The target is a DUF1330 domain-containing protein from Bacteroidota.

Target sequence: MDDYIINVGKIEEWQMIKDIPSLDELFQRAKRVLVGGGTVALVREQRDGTSYRFEEFTNLDDFETYKRNVYKYLVE

Starting binder, a nanobody numbered sequentially along its chain: QVQLVESGGGSVQAGGSLRLSCAASGVTSSIEIMGWFRQAPGKQREFVAAIRIAYGRTYYADSVKGRFTITRDNAKNTMYLQMDSLKPEDTAVYYCNALVPVDDDLAEIYWGQGTQVTVSS

Predicted structure:
Amino acid sequence: MDDYIINVGKIEEWQMIKDIPSLDELFQRAKRVLVGGGTVALVREQRDGTSYRFEEFTNLDDFETYKRNVYKYLVE
Amino acid sequence: QVQLVESGGGSVQAGGSLRLSCAASGVTSSIEIMGWFRQAPGKQREFVAAIRIAYGRTYYADSVKGRFTITRDNAKNTMYLQMDSLKPEDTAVYYCNALVPVDDDLAEIYWGQGTQVTVSS
Repeated sequence: MDDYIINVGKIEEWQMIKDIPSLDELFQRAKRVLVGGGTVALVREQRDGTSYRFEEFTNLDDFETYKRNVYKYLVE
Repeated sequence: QVQLVESGGGSVQAGGSLRLSCAASGVTSSIEIMGWFRQAPGKQREFVAAIRIAYGRTYYADSVKGRFTITRDNAKNTMYLQMDSLKPEDTAVYYCNALVPVDDDLAEIYWGQGTQVTVSS
């Protein structure tokens, strides 16, 4: 079972340009992974091109809290 | 506390140009992304342009591609929007914003007060 990787830098870009369809698609795919018993991981890409993993979700409730915070600034 | 101040708005004839500036102050951590939104009377605020500060990658709404150019001056913590070939449809209050990370997974978005751009036919 493969981890689903979310690049937080990409989330930030979509938040800034209000690309709701991309956010919706990403969160739907991540939810399917969690429902299927997989892991969703957050990574941040560094300047040297490497990524580090700083958060993991294995349950839907914690992930929904993260999603709510991401969408918080998009309500208008 | 982060404060964003827009300037450079005004009135211009269709086909003309304006350059907006957004100066950031009170920044205690790095700004990741700065951008511009606009709001015409009776309409929702819409995305115009953004730039990722560290790498210079730019993003534009389809309605402004080829006419607007966003740039940055990192030494002054200032972002610019060059608006060419202006149309009456570009008339709006223009707001700058900035995305500032508060931890690894979350960020806050700060907004300026807005500057009016009016394009006459």

All the structures and binding effects described here are computed predictions, not laboratory measurements.

## Design 1

Q: Is the nanobody with I33->R and D105->S predicted to be a stronger binder than the starting design?

A: No, a weaker one. CDR1 gains a positive charge and CDR3 loses a negative one. Neither this variant nor the starting design can be placed reliably on the target, so contacts cannot explain the drop. The starting design is still the running best.

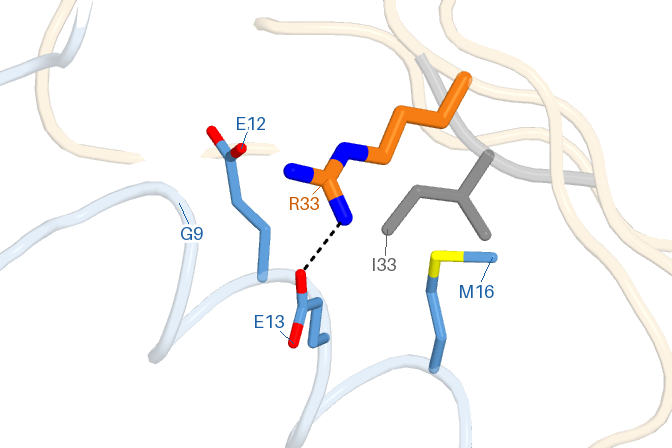
Binder I33->R near target G9, E12, E13 and M16, with the old side chain gray, the new one orange and target residues blue. The close-ups each come from a single predicted structure, whose polar contacts are dashed; the text counts only contacts that most of the models share.

## Design 2

Q: Is the predicted effect of D104->W and I109->S on affinity positive, negative, or null?

A: Negative. Within CDR3, an acid becomes a large aromatic and a hydrophobic side chain becomes small and polar. The binding geometry is uncertain both before and after, and neither mutation can be singled out. Both are dropped.

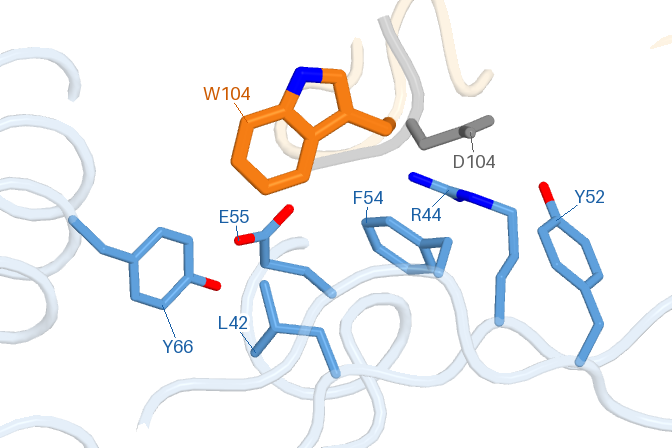
Binder D104->W near target R44, Y52, F54 and Y66.

## Design 3

Q: What is the expected binding outcome of G35->L and D104->E relative to the running best?

A: Likely impaired. Leucine adds bulk where CDR1 has no side chain, while glutamate lengthens a CDR3 acid and keeps its charge. There is still no dependable interface from which to read a cause.

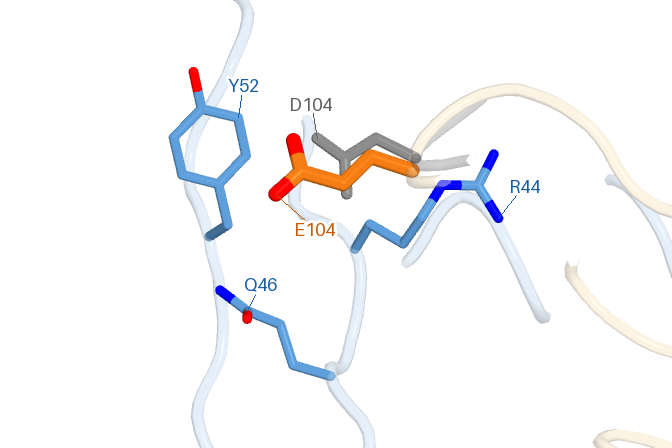
Binder D104->E near target R44, Q46 and Y52, with the old binder laid onto the new pose.

## Design 4

Q: Briefly, what do E32->Y and G35->R do to predicted binding?

A: They impair it. Together they make CDR1 bulkier and more positive, but the nanobody finds no settled position on the target, so the reason stays open.

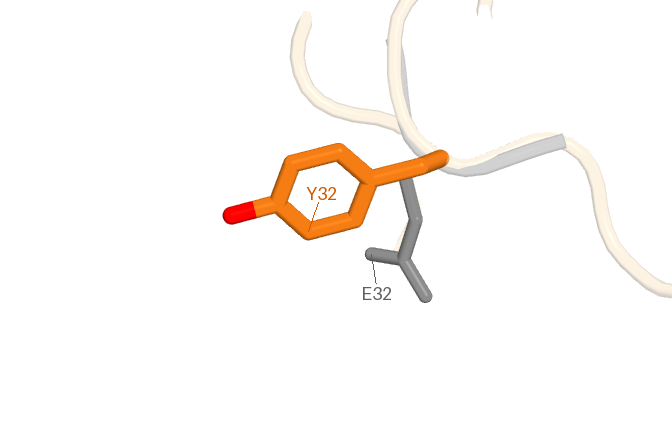
Binder E32->Y, with the old binder laid onto the new pose and no target residue close enough to draw.

## Design 5

Q: Is the variant with Y55->H and L99->I expected to bind more strongly?

A: No, it is expected to bind more weakly. CDR2 gets a smaller, more polar ring, and a CDR3 side chain now branches closer to the backbone. The modelled complex is too uncertain to show which matters.

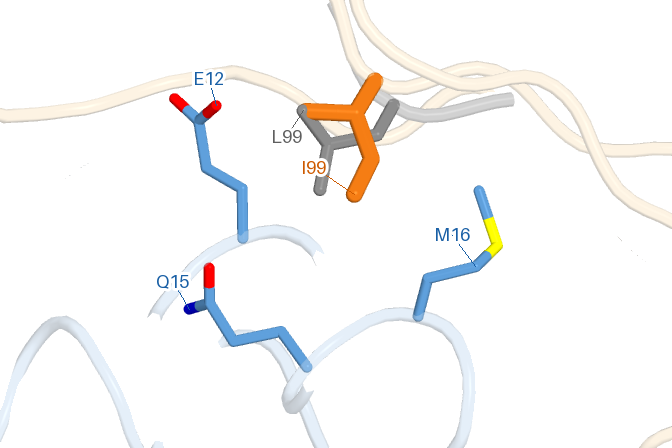
Binder L99->I near target E12, Q15 and M16.

## Design 6

Q: Do G35->F and L99->F have a positive, negative, or null effect on computed affinity?

A: Negative. Adding aromatic rings to CDR1 and CDR3 yields no well-defined interface. All three pairs that enlarge binder G35 fare worse, which may mean that space there is limited, though each includes a second mutation.

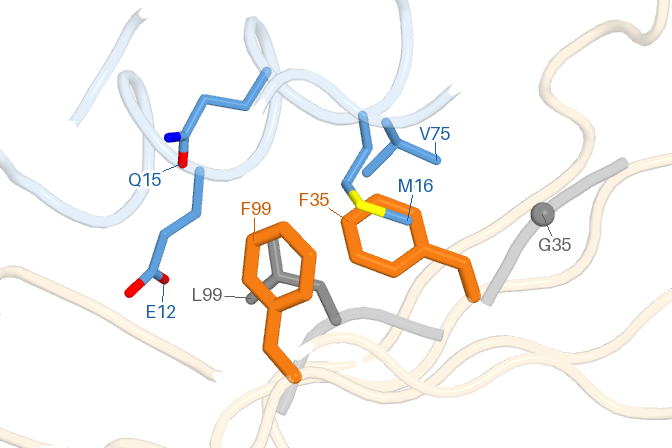
Binder L99->F and G35->F near target E12, Q15, M16 and V75.

## Design 7

Q: How is binding with L106->K and I109->L expected to compare with the running best?

A: Likely comparable. One CDR3 mutation adds a charge and the other exchanges similar hydrophobic side chains. The nanobody's placement remains unresolved, and the starting design stays the running best.

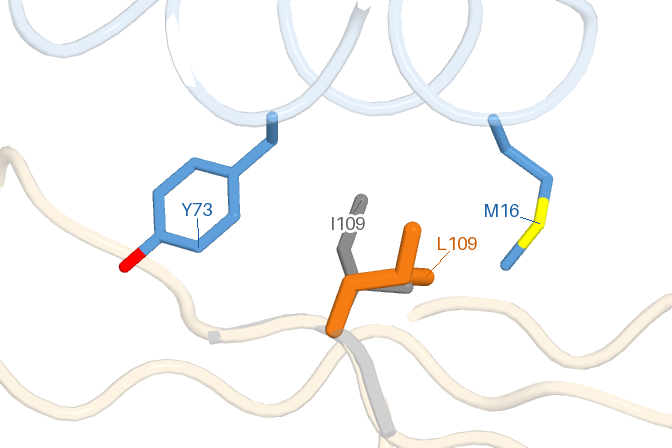
Binder I109->L near target M16 and Y73.

## Design 8

Q: In brief: I33->Y with D104->N, and predicted binding?

A: They improve it greatly, and the nanobody now has a well-defined position. In CDR1, Y33 lies against E12, E13 and M16 on a target helix. In CDR3, N104 reaches the target's strands, resting on target F54 and hydrogen bonding through its own backbone to target R44.

Tyrosine plausibly suits this helix because its ring can cover methionine and the carbon stems of the glutamates, while its hydroxyl tolerates polar surroundings. Asparagine keeps the shape of aspartate without the charge, which may help against a target rich in acids. The credit cannot be divided between them, and both enter the new running best.

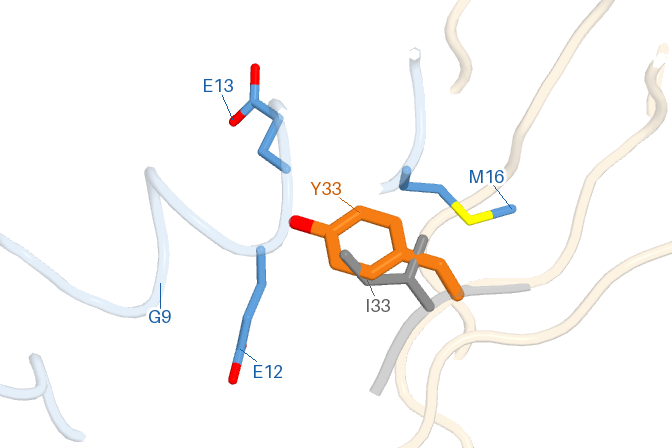
Binder I33->Y near target G9, E12, E13 and M16.

## Design 9

Q: Do Y33->N and P101->E make a stronger binder in the prediction?

A: No, a far weaker one, with no reliable placement. In the running best, binder Y33 covers target E12, E13 and M16, and binder P101 also leans on target E12. Asparagine offers much less surface than tyrosine, while glutamate removes proline's rigidity and puts an acid beside an acid. Either could account for the loss.

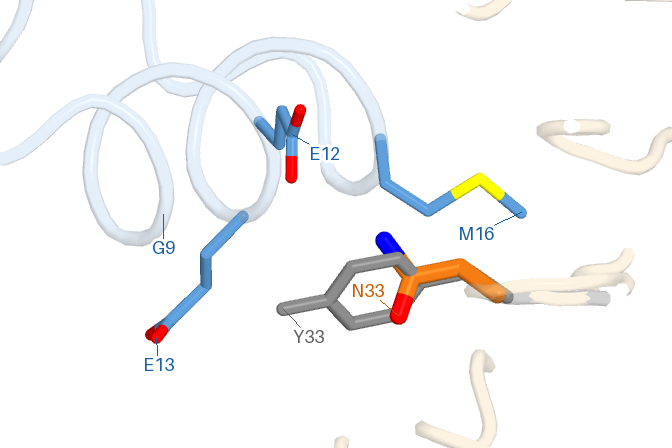
Binder Y33->N near target G9, E12, E13 and M16, with the variant laid onto the earlier design's pose.

## Design 10

Q: Is the modelled effect of Y59->F and L99->I on affinity positive, negative, or null?

A: Strongly negative, and the binding geometry becomes uncertain. Before the change, Y59 in CDR2 sits against target E13 and I17, and L99 in CDR3 against target E12 and M16. Removing a hydroxyl and moving a branch look conservative, so the size of the drop suggests that at least one position needs a precise fit to the helix.

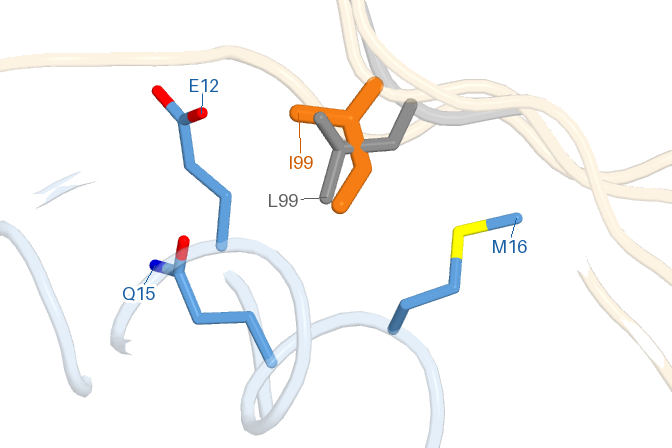
Binder L99->I near target E12, Q15 and M16.

## Design 11

Q: What binding outcome is expected from N97->P and D105->S, relative to the running best?

A: Likely improved. Binder P97 keeps the contact that asparagine makes with target M16. Binder S105 stays against target F54 and Y66 and adds a hydrogen bond from its backbone to that tyrosine. Elsewhere, binder F37 now meets target M16, and binder L106 meets target V70.

Proline may steady the base of CDR3, and serine may spare the cost of holding a charge against aromatic rings. Neither is tested alone, and both are carried forward. D105->S also belongs to the losing pair in design 1, so the partner mutation or the background evidently matters.

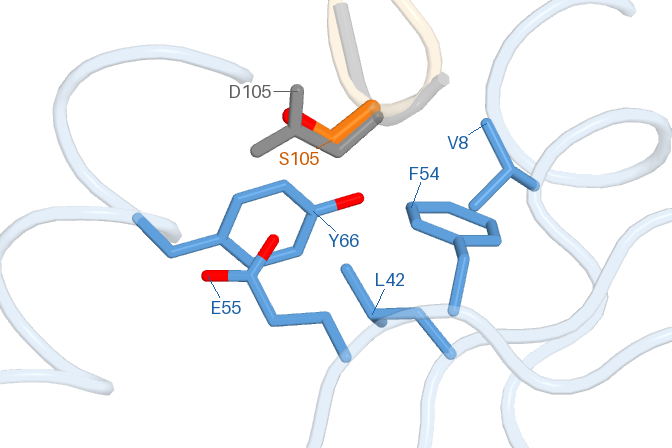
Binder D105->S near target L42, F54, E55 and Y66.

## Design 12

Q: Briefly, how do S105->G and A107->L affect expected binding?

A: They impair it severely, leaving no clear binding mode. In the running best, binder S105 rests on target F54 and Y66, while binder A107 only grazes target E12, Q15 and Y73. Glycine may loosen the loop, and leucine may be too large. A light contact need not mean there is room to fill.

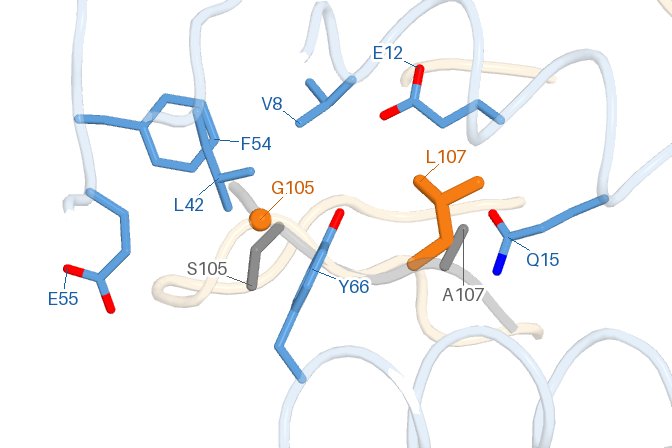
Binder S105->G and A107->L near target E12, Q15, F54 and Y66.

## Design 13

Q: Is the variant with G35->D and Y59->D predicted to bind more tightly?

A: No, far more weakly, and its position can no longer be trusted. Binder G35 just brushes target M16 in the running best, and binder Y59 covers target E13 and I17. The aspartates would bring charge to hydrophobic side chains, and the one at 59 would also replace a ring with an acid near target E13. Both are plausible penalties.

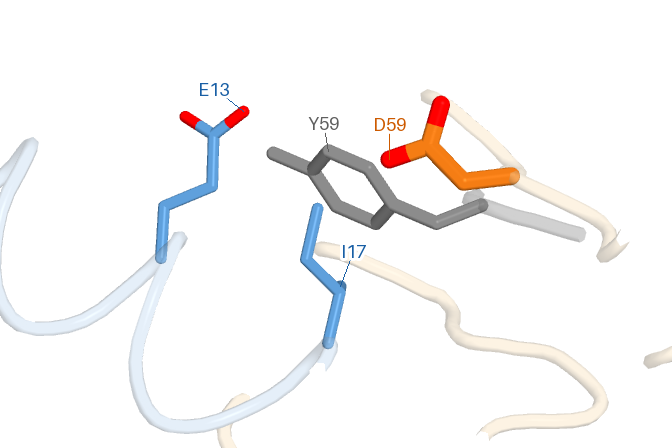
Binder Y59->D near target E13 and I17, with the variant laid onto the earlier design's pose.

## Design 14

Q: Are P97->N and A107->Y positive, negative, or null for predicted affinity?

A: Very negative, with no dependable complex. The first mutation restores the original residue beside target M16, and the second puts a large ring where alanine lightly touches target E12, Q15 and Y73. Since binder N97 allows a defined interface in design 8, crowding at 107 seems the likelier cause. That fits design 12, though neither isolates it.

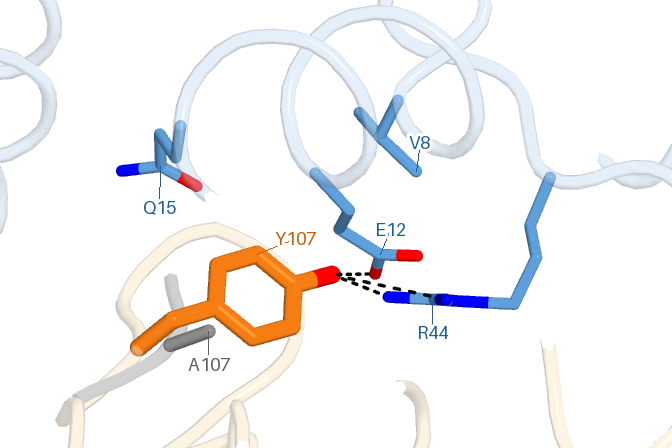
Binder A107->Y near target V8, E12, Q15 and R44.

## Design 15

Q: Against the running best, what is expected of binding with E32->Y and L99->H?

A: Likely much impaired, and the interface loses its definition. Binder E32 lies close to the similarly charged target E12, so removing that acid looks helpful in principle. However, histidine puts a polar ring where binder L99 fits against target E12 and M16. That may outweigh any relief, or the new tyrosine may itself fit poorly.

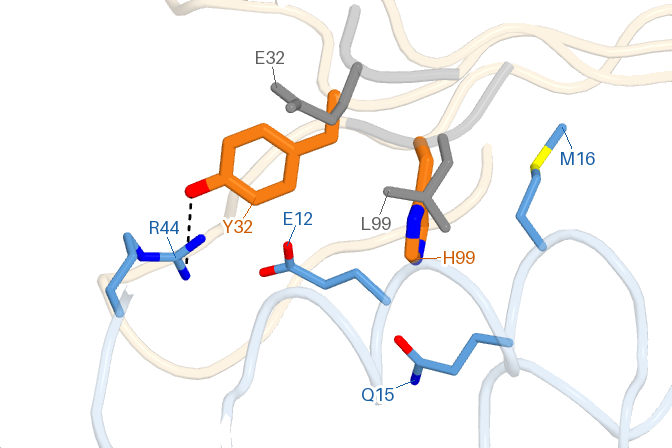
Binder L99->H and E32->Y near target E12, Q15, M16 and R44.

## Design 16

Q: In short: Y33->L with S105->N, and computed binding?

A: They impair it greatly, although the complex remains well defined. Binder L33 touches target E12, E13 and M16, as tyrosine does. Binder N105 stays on target F54 and Y66, reaches target L42, and trades the backbone hydrogen bond to target Y66 for a hydrogen bond to target E55.

Other contacts shift. Binder R52 gains a salt bridge to target E12 and a hydrogen bond to the backbone of target G9, and binder F37 meets target I17. Meanwhile, binder R45 loses its backbone hydrogen bond to target K18, and binder A50 and Y59 part from target M16 and I17 respectively. The new polar contacts may not repay the lost packing, but contacts alone do not explain so large a drop.

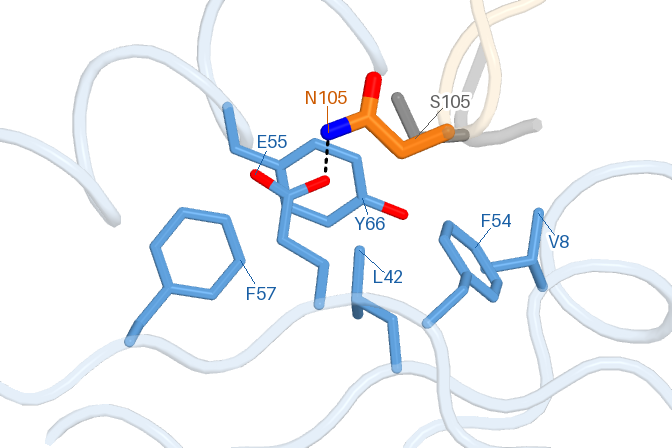
Binder S105->N near target L42, F54, E55 and Y66.

## Design 17

Q: Is the variant with S105->W and L106->F modelled as a stronger binder?

A: Yes, stronger. Binder W105 lies on target F54 and Y66, with a hydrogen bond to target E55 replacing serine's backbone bond to target Y66. Binder F106 keeps leucine's contacts with target Y66 and N69, and touches target Y73 instead of V70. Binder P101 regains target E12 and the backbone of binder D103 bonds to target R44, while binder F37 leaves target M16.

Broad rings probably suit this aromatic patch, and tryptophan can also donate a hydrogen bond from its ring NH. The gain belongs to the pair, and both join the running best.

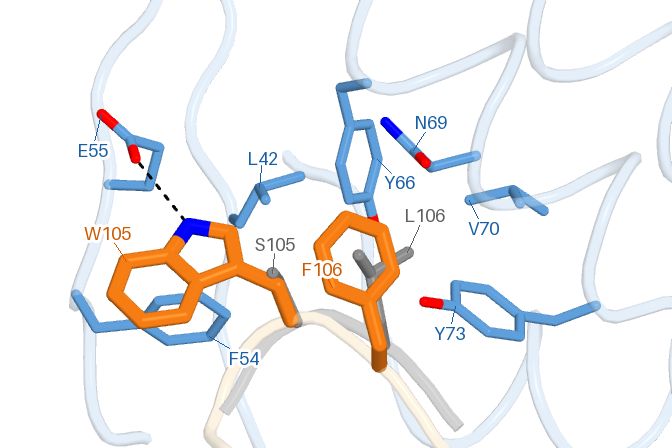
Binder S105->W and L106->F near target F54, E55, Y66, N69 and Y73.

## Design 18

Q: Is the expected effect of Y55->D and L99->G on affinity positive, negative, or null?

A: Sharply negative, and the nanobody's placement becomes unclear. Binder Y55 only skims target R47 in the running best, whereas binder L99 sits against target E12 and M16. Removing the leucine side chain probably leaves a gap at the helix, though the new acid in CDR2 may contribute.

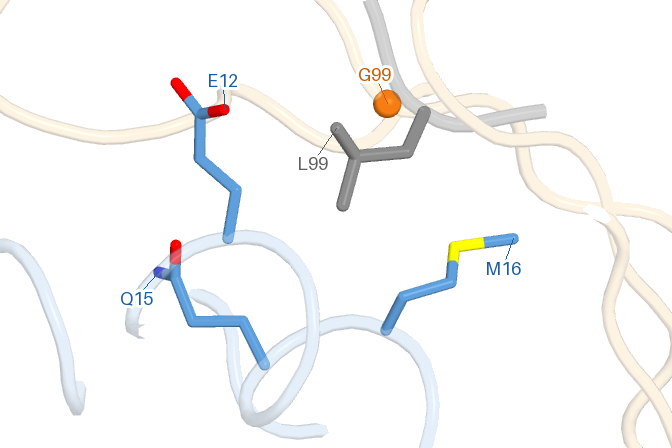
Binder L99->G near target E12, Q15 and M16.

## Design 19

Q: What is the expected binding outcome of N104->D and W105->D relative to the running best?

A: Likely impaired, by a wide margin. Binder D104 keeps the backbone bond to target R44 and the packing against target Y52 and F54, even adding a hydrogen bond to that tyrosine. Binder D105 still touches target F54 but loses target Y66, and it faces target E55 with a like charge where tryptophan offers a hydrogen bond. Binder P101 also loses target E12, and binder D103 its bond to target R44. Repulsion and lost packing at 105 are the likeliest causes, though that mutation is not isolated.

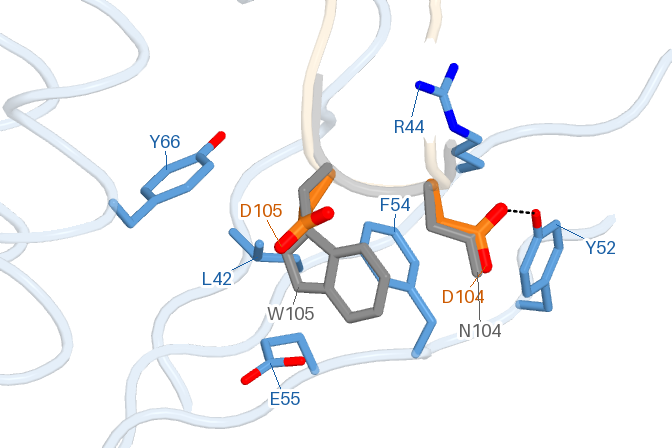
Binder N104->D and W105->D near target R44, Y52, F54, E55 and Y66.

## The overall best

Design 17 is the best, with predicted binding far better than the start. It carries I33->Y, N97->P, D104->N, D105->W (by way of serine) and L106->F.

Final sequence: QVQLVESGGGSVQAGGSLRLSCAASGVTSSIEYMGWFRQAPGKQREFVAAIRIAYGRTYYADSVKGRFTITRDNAKNTMYLQMDSLKPEDTAVYYCPALVPVDNWFAEIYWGQGTQVTVSS

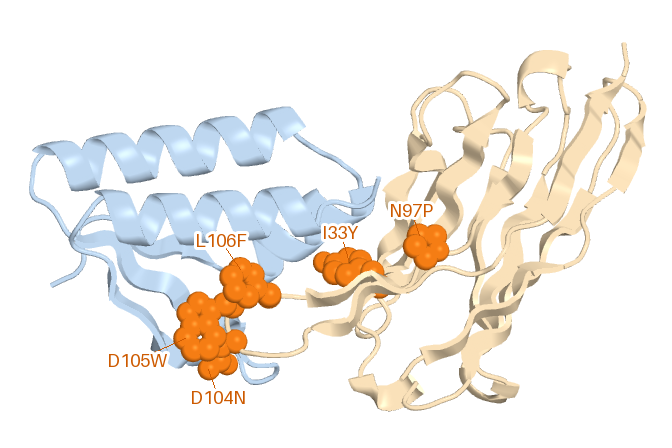
The whole final complex, with the target pale blue, the binder pale orange and the side chains that differ from the start as orange spheres.

## What this target wants

The predictions favor a binder that covers two surfaces, though all the mutations come in pairs, so preferences at single positions are inferences.

The first surface is the target helix bearing E12, E13, M16 and I17. Here the favored binder residues are uncharged and good at packing: tyrosines at 33 and 59, leucine at 99 and prolines at 97 and 101, supported by F47 and A50.

The second is the aromatic patch of target Y52, F54, Y66 and Y73. It favors neutral asparagine at binder 104, a large ring that can donate a hydrogen bond at 105, and another aromatic at 106. The backbone of binder 103 and 104 holds target R44. The framework contributes too, with binder F37 and W111 joining CDR3's I109 around target V75.

The predictions argue against placing acids at binder 59, 101 or 105, near target glutamates, and against enlarging binder G35 or A107. They also favor keeping binder Y33, Y59 and L99, since every design that replaces one of them fares worse, even when the change looks conservative.